# Mutational analysis of a minibinder against a thiamin pyrophosphokinase domain protein

The target is a thiamin pyrophosphokinase thiamin-binding domain-containing protein, possibly a single domain of it. Its binding site is mostly helical.

Target sequence: MNISKTTFNFAKKRGIELELIEADDRLVLAFYEAKNECEWMFSYNVNHDCLTWRGNIYLSNEVKEELPATITTEKKLREVIDFISKNI

Starting 93-residue minibinder: MTKEYVKELLEDLAEQVEEAIKAEAKGRPPEITPAQAKAMIADFLEDLSEVAEREGVDVSGFSRSVRELISQDLGYAELKTLVREMIKAVEAL

Structure prediction before any mutation:
Amino acid sequence: MNISKTTFNFAKKRGIELELIEADDRLVLAFYEAKNECEWMFSYNVNHDCLTWRGNIYLSNEVKEELPATITTEKKLREVIDFISKNI
Amino acid sequence: MTKEYVKELLEDLAEQVEEAIKAEAKGRPPEITPAQAKAMIADFLEDLSEVAEREGVDVSGFSRSVRELISQDLGYAELKTLVREMIKAVEAL
């Protein structure tokens, strides 16, 4: 799944930094608070056609329960970003 | 999704097209291609149509015109103008 510069900018305007990193022989999309670049909040594995839930460090159970196990569109990814920005 | 949300996406795309114009003027490779810009226009047109439907505004004629335009071989200048027209359409909702 491709992630456009628009989505990176969308996140940044909401205080969220996105980073594509290689971990455990997989491509991972990590979500950080812009003010806390030392630790990621949660991440998804990047697959060809979707993002799949990987894990979290700093989400409450209430927030985590609202996050999708799979993200198949950039529109849905932006909806997740918007949701997180309003709950952190 | 709100019209302000869709407007934000379109404004960001307008800035990317403008930066592509500046890059070409300086002899540098643009970061976004016309094909990528067209794909984003199509995506954001769907978002615009969704907002319009919720507001009870018929944008089917506008939507058809946009789709016809992006089926053509457009340069960055035409793409910039088109994105600006979409922003105006969102603002009118």
């Amino acid at each position: 799944m491709n992630i456009s510069k628009t989505t990176f900018n969308f996140a940044k305007k909401r205080g969220i930094e996105l980073e594509l990193i290689e971990a455990d022989d997989r491509l991972v999309l990590a979500f950080y608070e812009a003010k806390n670049e030392c630790e990621w909040m949660f991440s998804y594995n990047v697959n060809h056609d979707c993002l799949t839930w990987r894990g979290n460090i700093y989400l409450s159970n209430e927030v985590k329960e609202e996050l999708p196990a799979t993200i198949t569109t950039e529109k849905k990814l932006r909806e997740v970003i918007d949701f997180i920005s309003k709950n952190i | 999704m709100t019209k302000e949300y869709v407007k934000e996406l379109l404004e960001d795309l307008a800035e990317q097209v403008e930066e592509a114009i500046k890059a070409e003027a300086k002899g540098r490779p643009p970061e976004i291609t016309p094909a990528q810009a067209k794909a984003m226009i199509a995506d954001f047109l769907e978002d615009l149509s969704e907002v319009a439907e919720r507001e009870g505004v018929d944008v089917s004629g506008f939507s058809r015109s946009v789709r016809e335009l992006i089926s053509q071989d457009l340069g960055y200048a035409e793409l910039k103008t088109l994105v600006r027209e979409m922003i105006k359409a969102v603002e009118a909702l």

One stretch of the target site comprises Ser4, Lys5, Thr6, Asn9, Phe10, Lys13 and Arg14, and another comprises Glu74, Lys75, Arg78, Asp82 and Lys86. All structures and binding changes are computational predictions, not measurements. Each variant mutates the current lead, the best binder so far.

## 1. Glu8→Asp/Phe44→Tyr

Binder Glu8 lies against target Phe10 and forms a salt bridge with Arg14, while binder Phe44 grazes target Thr6 and Arg78. The predicted call is no difference, so the starting design stays. Asp8 pairs with target Lys13 and Arg14, and Tyr44 remains marginal. Keeping the negative charge probably preserves the attraction.

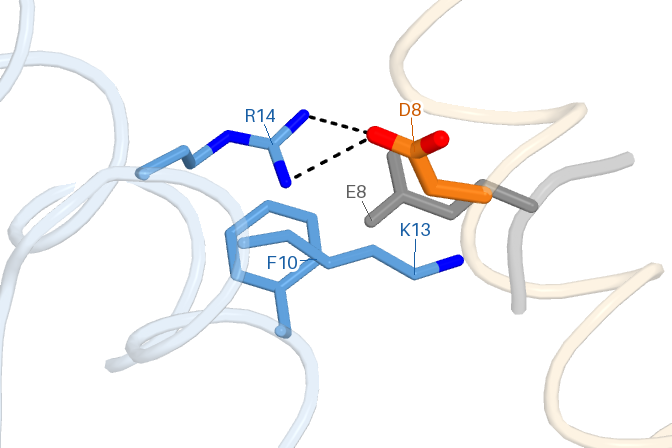
Glu8→Asp beside target Phe10, Lys13 and Arg14, with the old side chain gray, the new one orange and target residues blue. The close-ups each come from a single predicted structure, whose polar contacts are dashed; only those that persist from model to model count as bonds in the text.

## 2. Tyr5→Met/Asp43→Glu

Binder Tyr5, on helix 1, rests on target Phe10; Asp43, on binder helix 2, has no stable partner. This variant is a keeper, predicted to bind better, and becomes the current lead. Met5 meets target Asp82, and the longer Glu43 reaches target Arg78 for a salt bridge, despite the like-charged Glu74 nearby. Either mutation could account for the gain.

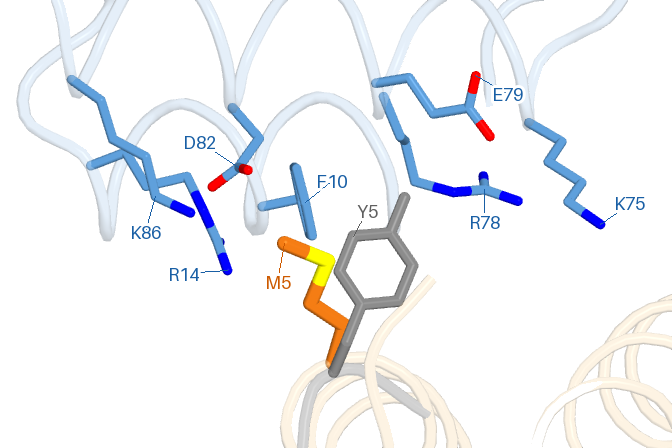
Tyr5→Met amid target residues including Phe10, Arg78 and Asp82.

## 3. Gln16→Ser/Met40→Thr

Binder Gln16 touches target Lys5 and hydrogen-bonds to Thr6, which binder Met40 also contacts. The variant shows poorer predicted binding and is set aside. Neither replacement holds a contact, probably because both are too short.

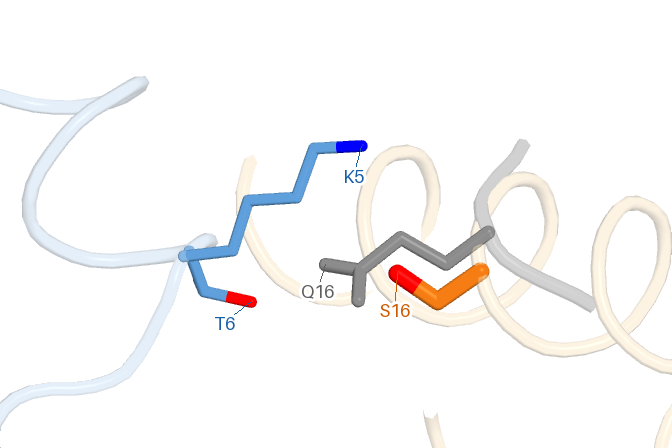
Gln16→Ser near target Lys5 and Thr6.

## 4. Glu8→Ala/Gln16→Ser

On binder helix 1, Glu8 engages target Phe10, Lys13 and Arg14, and Gln16 engages target Lys5 and Thr6. The predicted call is far worse, and no reliable bound arrangement emerges. Losing a salt bridge alongside the glutamine's hydrogen bond may leave this helix poorly anchored.

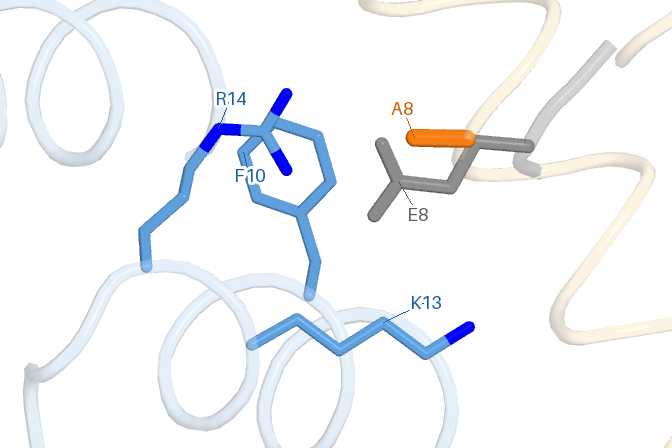
Glu8→Ala near target Phe10, Lys13 and Arg14.

## 5. Glu43→Met/Asp47→Thr

Binder Glu43 and Asp47 form salt bridges with target Arg78 and Lys75, respectively. The variant is dropped, as it is predicted to bind far worse. Both neutral replacements only brush those partners, and binder Met40 loses target Thr6. This basic patch appears to favor negative charge on helix 2.

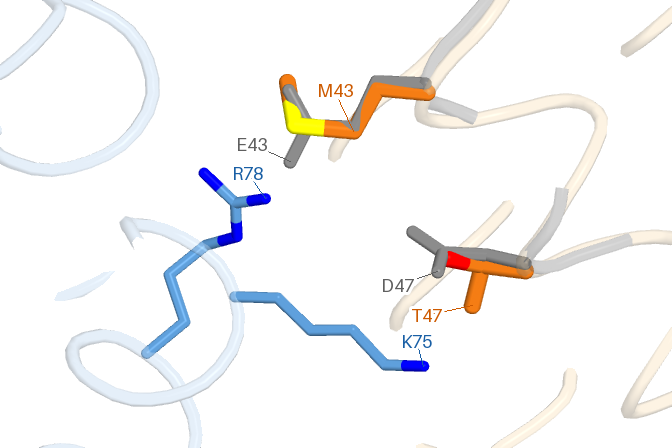
Glu43→Met/Asp47→Thr opposite target Lys75 and Arg78.

## 6. Ala37→Val/Met40→Glu

On binder helix 2, Ala37 has no lasting contact and Met40 lies against target Thr6. The variant shows better predicted binding, and both mutations enter the current lead. Glu40 hydrogen-bonds to target Thr6, while binder Asp12 loses its hold on that residue. The new bond is a plausible cause, although Val37, still without a partner, could act indirectly.

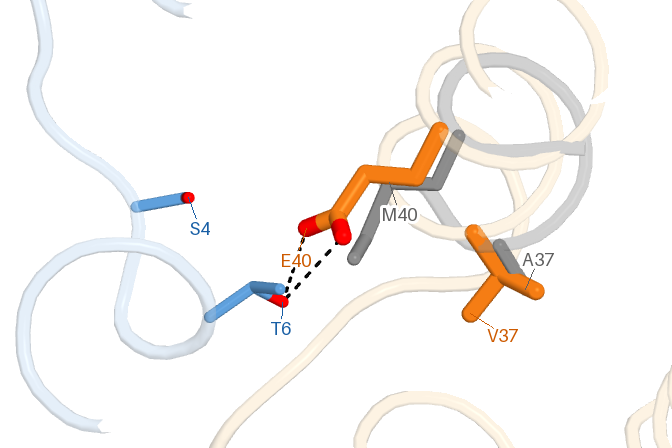
Ala37→Val/Met40→Glu with target Ser4 and Thr6.

## 7. Ile21→Val/Ser65→Met

Binder Ile21 and Ser65, on helices 1 and 3, make no consistent target contact. The predicted call is no difference, and the current lead stands. The replacements also stay out of the interface, which likely explains the result.

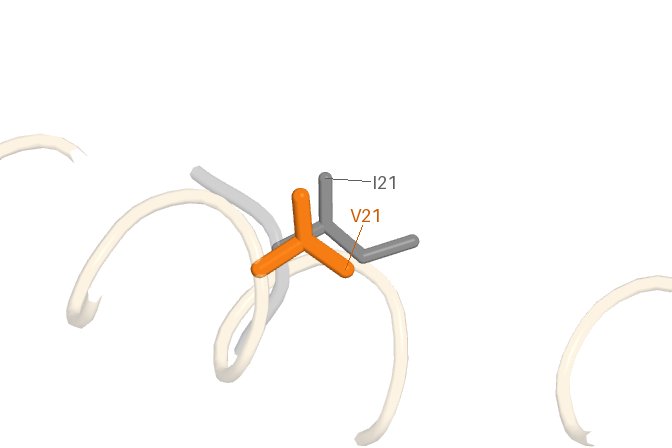
Ile21→Val, with no target residue close enough to draw.

## 8. Glu40→Trp/Glu43→Arg

Binder Glu40 hydrogen-bonds to target Thr6, and Glu43 pairs with target Arg78. Predicted to bind far worse, the variant is dropped. It cannot be placed confidently on the target. Tryptophan may crowd Thr6, while arginine would bring positive charge to an already basic patch.

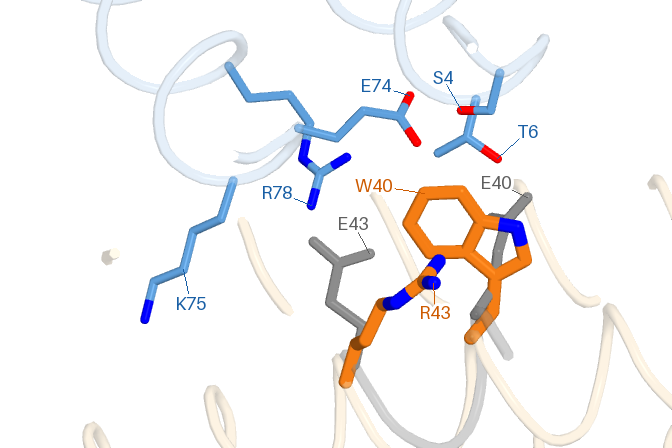
Glu40→Trp/Glu43→Arg with target Ser4, Thr6, Glu74, Lys75 and Arg78.

## 9. Met5→Val/Leu9→Lys

Binder Met5 contacts target Asp82, and binder Leu9 sits against target Phe10. The variant shows much poorer predicted binding. Val5 only skims target Phe10 and Arg14. Lys9 keeps the ring contact but lies near target Arg78, suggesting a repulsion that a restored hydrogen bond from binder Asp12 to target Thr6 cannot offset.

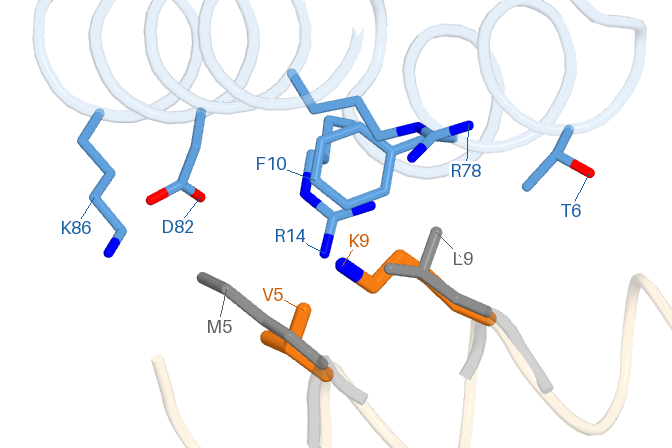
Met5→Val/Leu9→Lys amid target residues including Phe10, Arg78 and Asp82.

## 10. Asp12→Gly/Glu43→Leu

Binder Asp12 hydrogen-bonds to target Asn9, and Glu43 bridges to target Arg78. The predicted call is far worse, with no dependable bound structure. Removing two acids probably weakens attraction to the site, and glycine may also loosen helix 1.

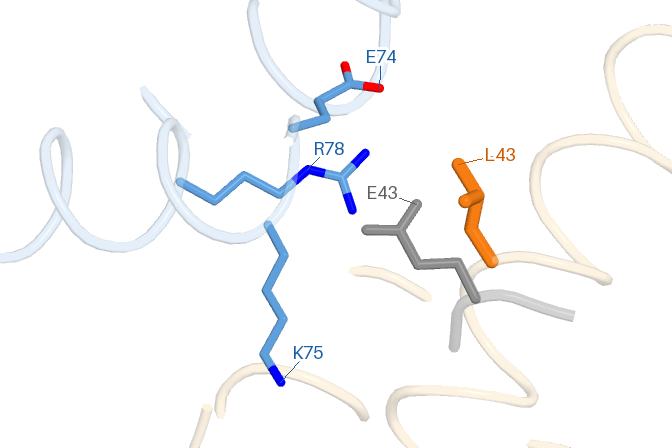
Glu43→Leu near target Glu74, Lys75 and Arg78.

## 11. Leu9→Met/Asp47→Tyr

Binder Leu9 contacts target Phe10, and Asp47 pairs with target Lys75. The prediction is no gain, no loss, so neither mutation is kept. Met9 spans target Thr6, Phe10 and Arg78, and Tyr47 lies against Lys75. Binder Met5 also gains target Phe10, and Glu40 hydrogen-bonds to target Ser4. These additions may balance the lost salt bridge.

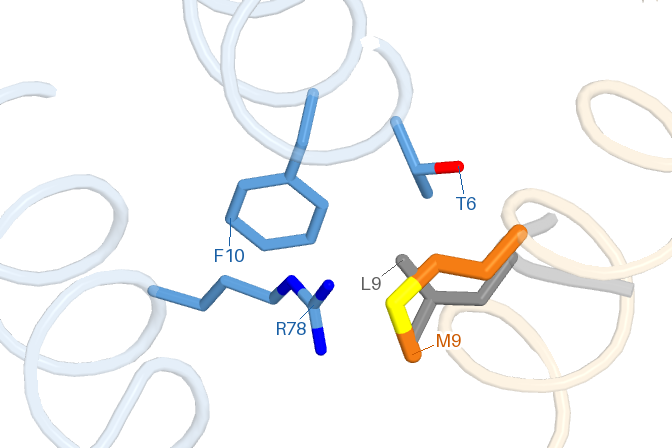
Leu9→Met among target Thr6, Phe10 and Arg78.

## 12. Asp12→Leu/Glu43→Asp

Binder Asp12 bonds to target Asn9, and Glu43 pairs with target Arg78. The variant shows poorer predicted binding. Asp43 retains the salt bridge, while Leu12 rests against target Thr6, Asn9 and Phe10 without a hydrogen bond. Wider nonpolar contact seems a poor substitute for the acid at position 12.

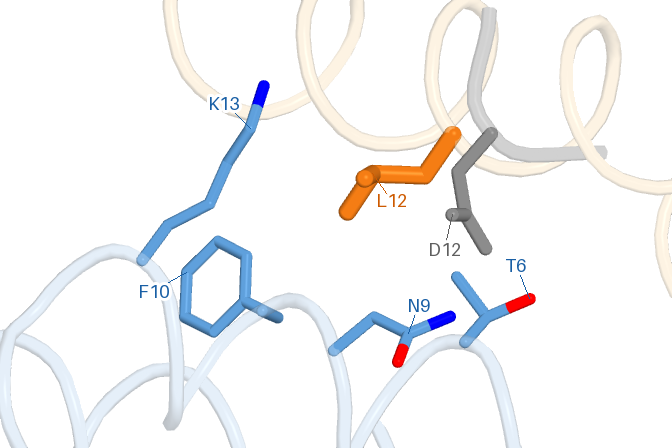
Asp12→Leu beside target Thr6, Asn9, Phe10 and Lys13.

## 13. Phe44→Lys/Glu50→Ser

On binder helix 2, Phe44 now rests on target Thr6, and Glu50 pairs with target Lys75. The variant is dropped for far worse predicted binding. Lys44 approaches target Arg78, Ser50 has no partner, and binder Glu40 loses its bond to target Thr6. Repulsion and lost attraction probably combine.

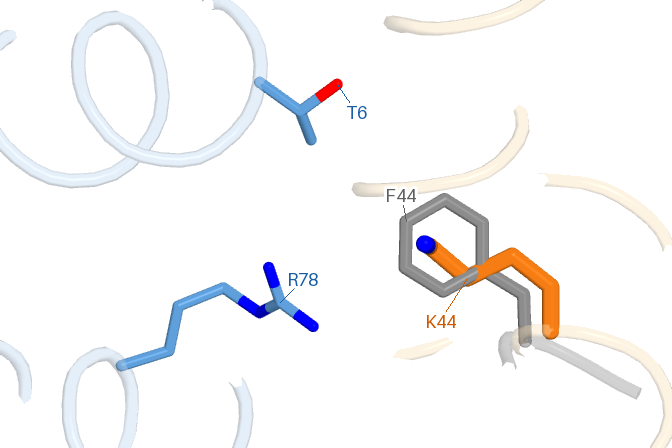
Phe44→Lys near target Thr6 and Arg78.

## 14. Asp12→Ile/Glu43→Trp

In the current lead, Asp12 engages target Asn9, and Glu43 engages target Arg78. The variant shows much poorer predicted binding. Ile12 touches target Thr6, Asn9, Phe10 and Lys13, but Trp43 finds no stable partner. New contacts from the binder's N-terminal end to target Lys75 and Glu79 apparently cannot replace the two acids.

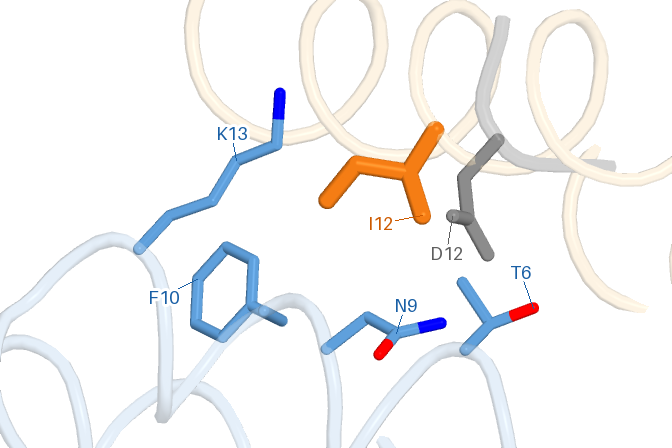
Asp12→Ile beside target Thr6, Asn9, Phe10 and Lys13.

## 15. Gln16→Lys/Glu31→Arg

Binder Gln16 contacts target Lys5 and Thr6, and Glu31, in a binder loop, forms a salt bridge with that lysine. The predicted call is far worse, and the binder's placement becomes uncertain. Both new positive charges would be expected to repel target Lys5.

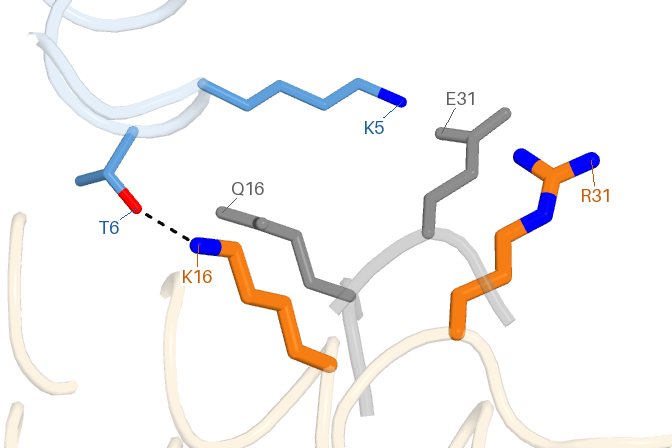
Gln16→Lys/Glu31→Arg near target Lys5 and Thr6.

## 16. Glu43→Asp/Val90→Ala

Binder Glu43 pairs with target Arg78, while Val90, on helix 4, has no target partner. No gain and no loss is predicted, and the current lead stays. Asp43 makes no lasting contact here, but binder Leu9 adds packing with target Thr6 and Arg78, as does binder Asp12 with Thr6. That packing may compensate, or the charge may matter more than the specific bridge. The result also points to Leu12 as the likelier liability in variant 12.

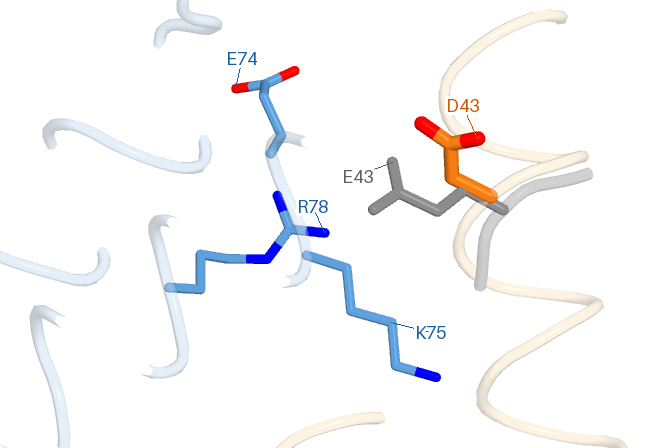
Glu43→Asp near target Glu74, Lys75 and Arg78.

## 17. Met5→Thr/Glu31→Val

Binder Met5 touches target Asp82, and Glu31 pairs with target Lys5. The variant shows essentially unchanged predicted binding and is not adopted. Thr5 only grazes target Phe10, as Val31 does target Lys5. Both original contacts seem dispensable, perhaps because they are peripheral.

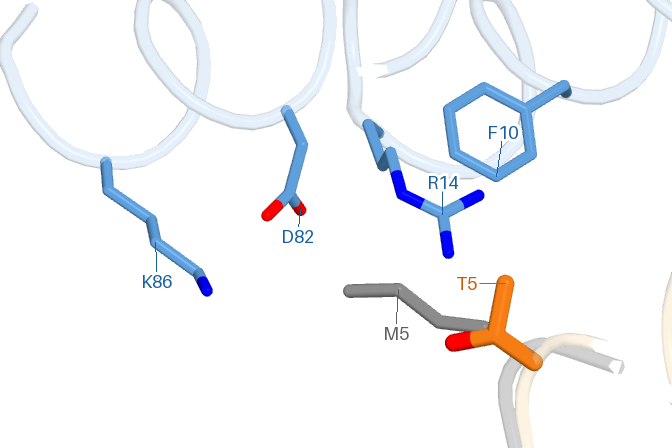
Met5→Thr with target Phe10, Arg14, Asp82 and Lys86.

## 18. Glu8→Leu/Glu43→Tyr

Binder Glu8 and Glu43 form salt bridges with target Arg14 and Arg78, respectively. The variant is predicted to bind far worse and is dropped. No convincing complex emerges, plausibly because each interface helix loses an acid facing an arginine.

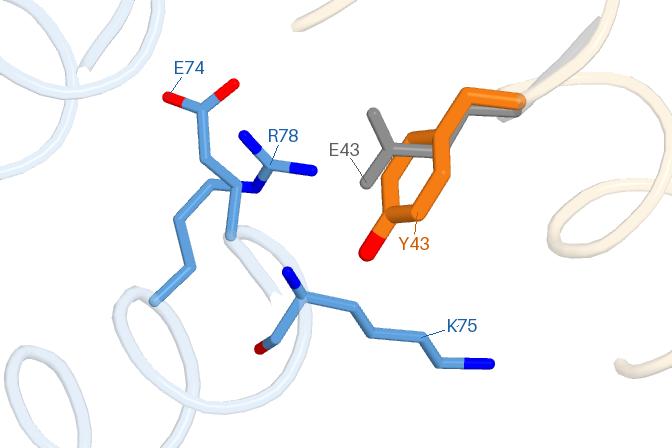
Glu43→Tyr, with the variant overlaid on the earlier design's pose, near target Glu74, Lys75 and Arg78.

## 19. Asp12→Asn/Gln16→Tyr

Binder Asp12 and Gln16 hydrogen-bond to target Asn9 and Thr6, respectively. The predicted call is far worse, with no well-defined binding mode. Asparagine keeps the aspartate's shape but not its charge, and tyrosine may be too bulky; the two effects cannot be separated.

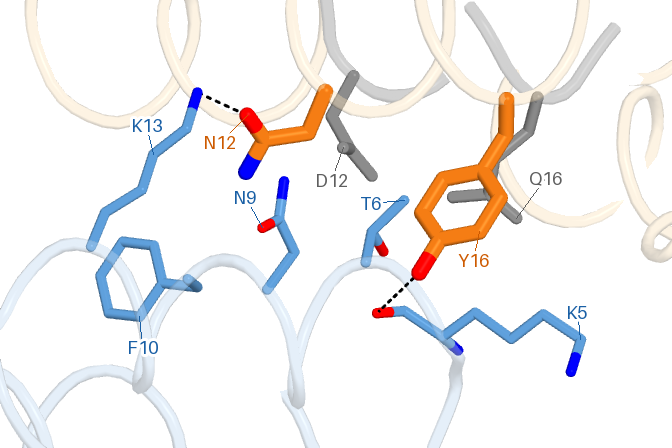
Asp12→Asn/Gln16→Tyr with target Lys5, Thr6, Asn9, Phe10 and Lys13.

## Final design and target preferences

The best design is variant 6, carrying Tyr5→Met/Ala37→Val/Met40→Glu/Asp43→Glu. It is predicted to bind far better than the starting design, through a confidently modelled interface.

Final sequence: MTKEMVKELLEDLAEQVEEAIKAEAKGRPPEITPAQVKAEIAEFLEDLSEVAEREGVDVSGFSRSVRELISQDLGYAELKTLVREMIKAVEAL

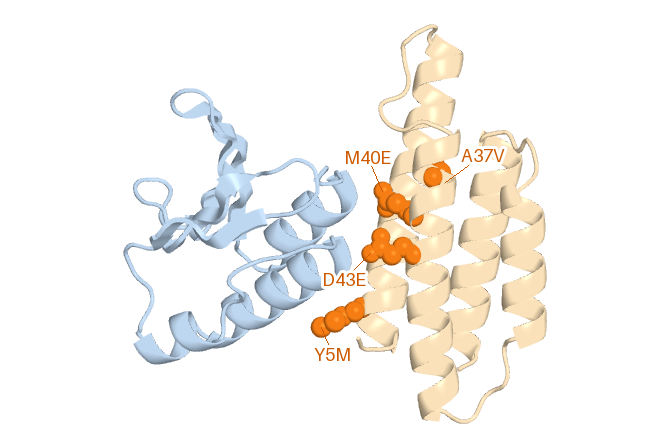
The final complex, with the target pale blue, the binder pale orange and side chains that differ from the start as orange spheres.

The predictions favor an acidic binder face against this basic site. On helix 1, they favor an acid at position 8 for target Arg14, leucine or methionine at 9 for target Phe10, aspartate at 12 for target Asn9, and glutamine at 16 for target Lys5 and Thr6. On helix 2, they favor glutamate at 40 and an aromatic ring at 44 near target Thr6, an acid at 43 near target Arg78, and acids at 47 and 50 for target Lys75. Binder positions 5 and 31 appear more permissive, and 47 accepts tyrosine alongside Met9.

Because the mutations come in pairs, these individual preferences are inferences. Overall, the predictions disfavor positive charge facing target Lys5 or Arg78, much shorter or bulkier side chains at binder position 16, and trading the acids at 8, 12 or 43 for nonpolar residues, even where packing increases.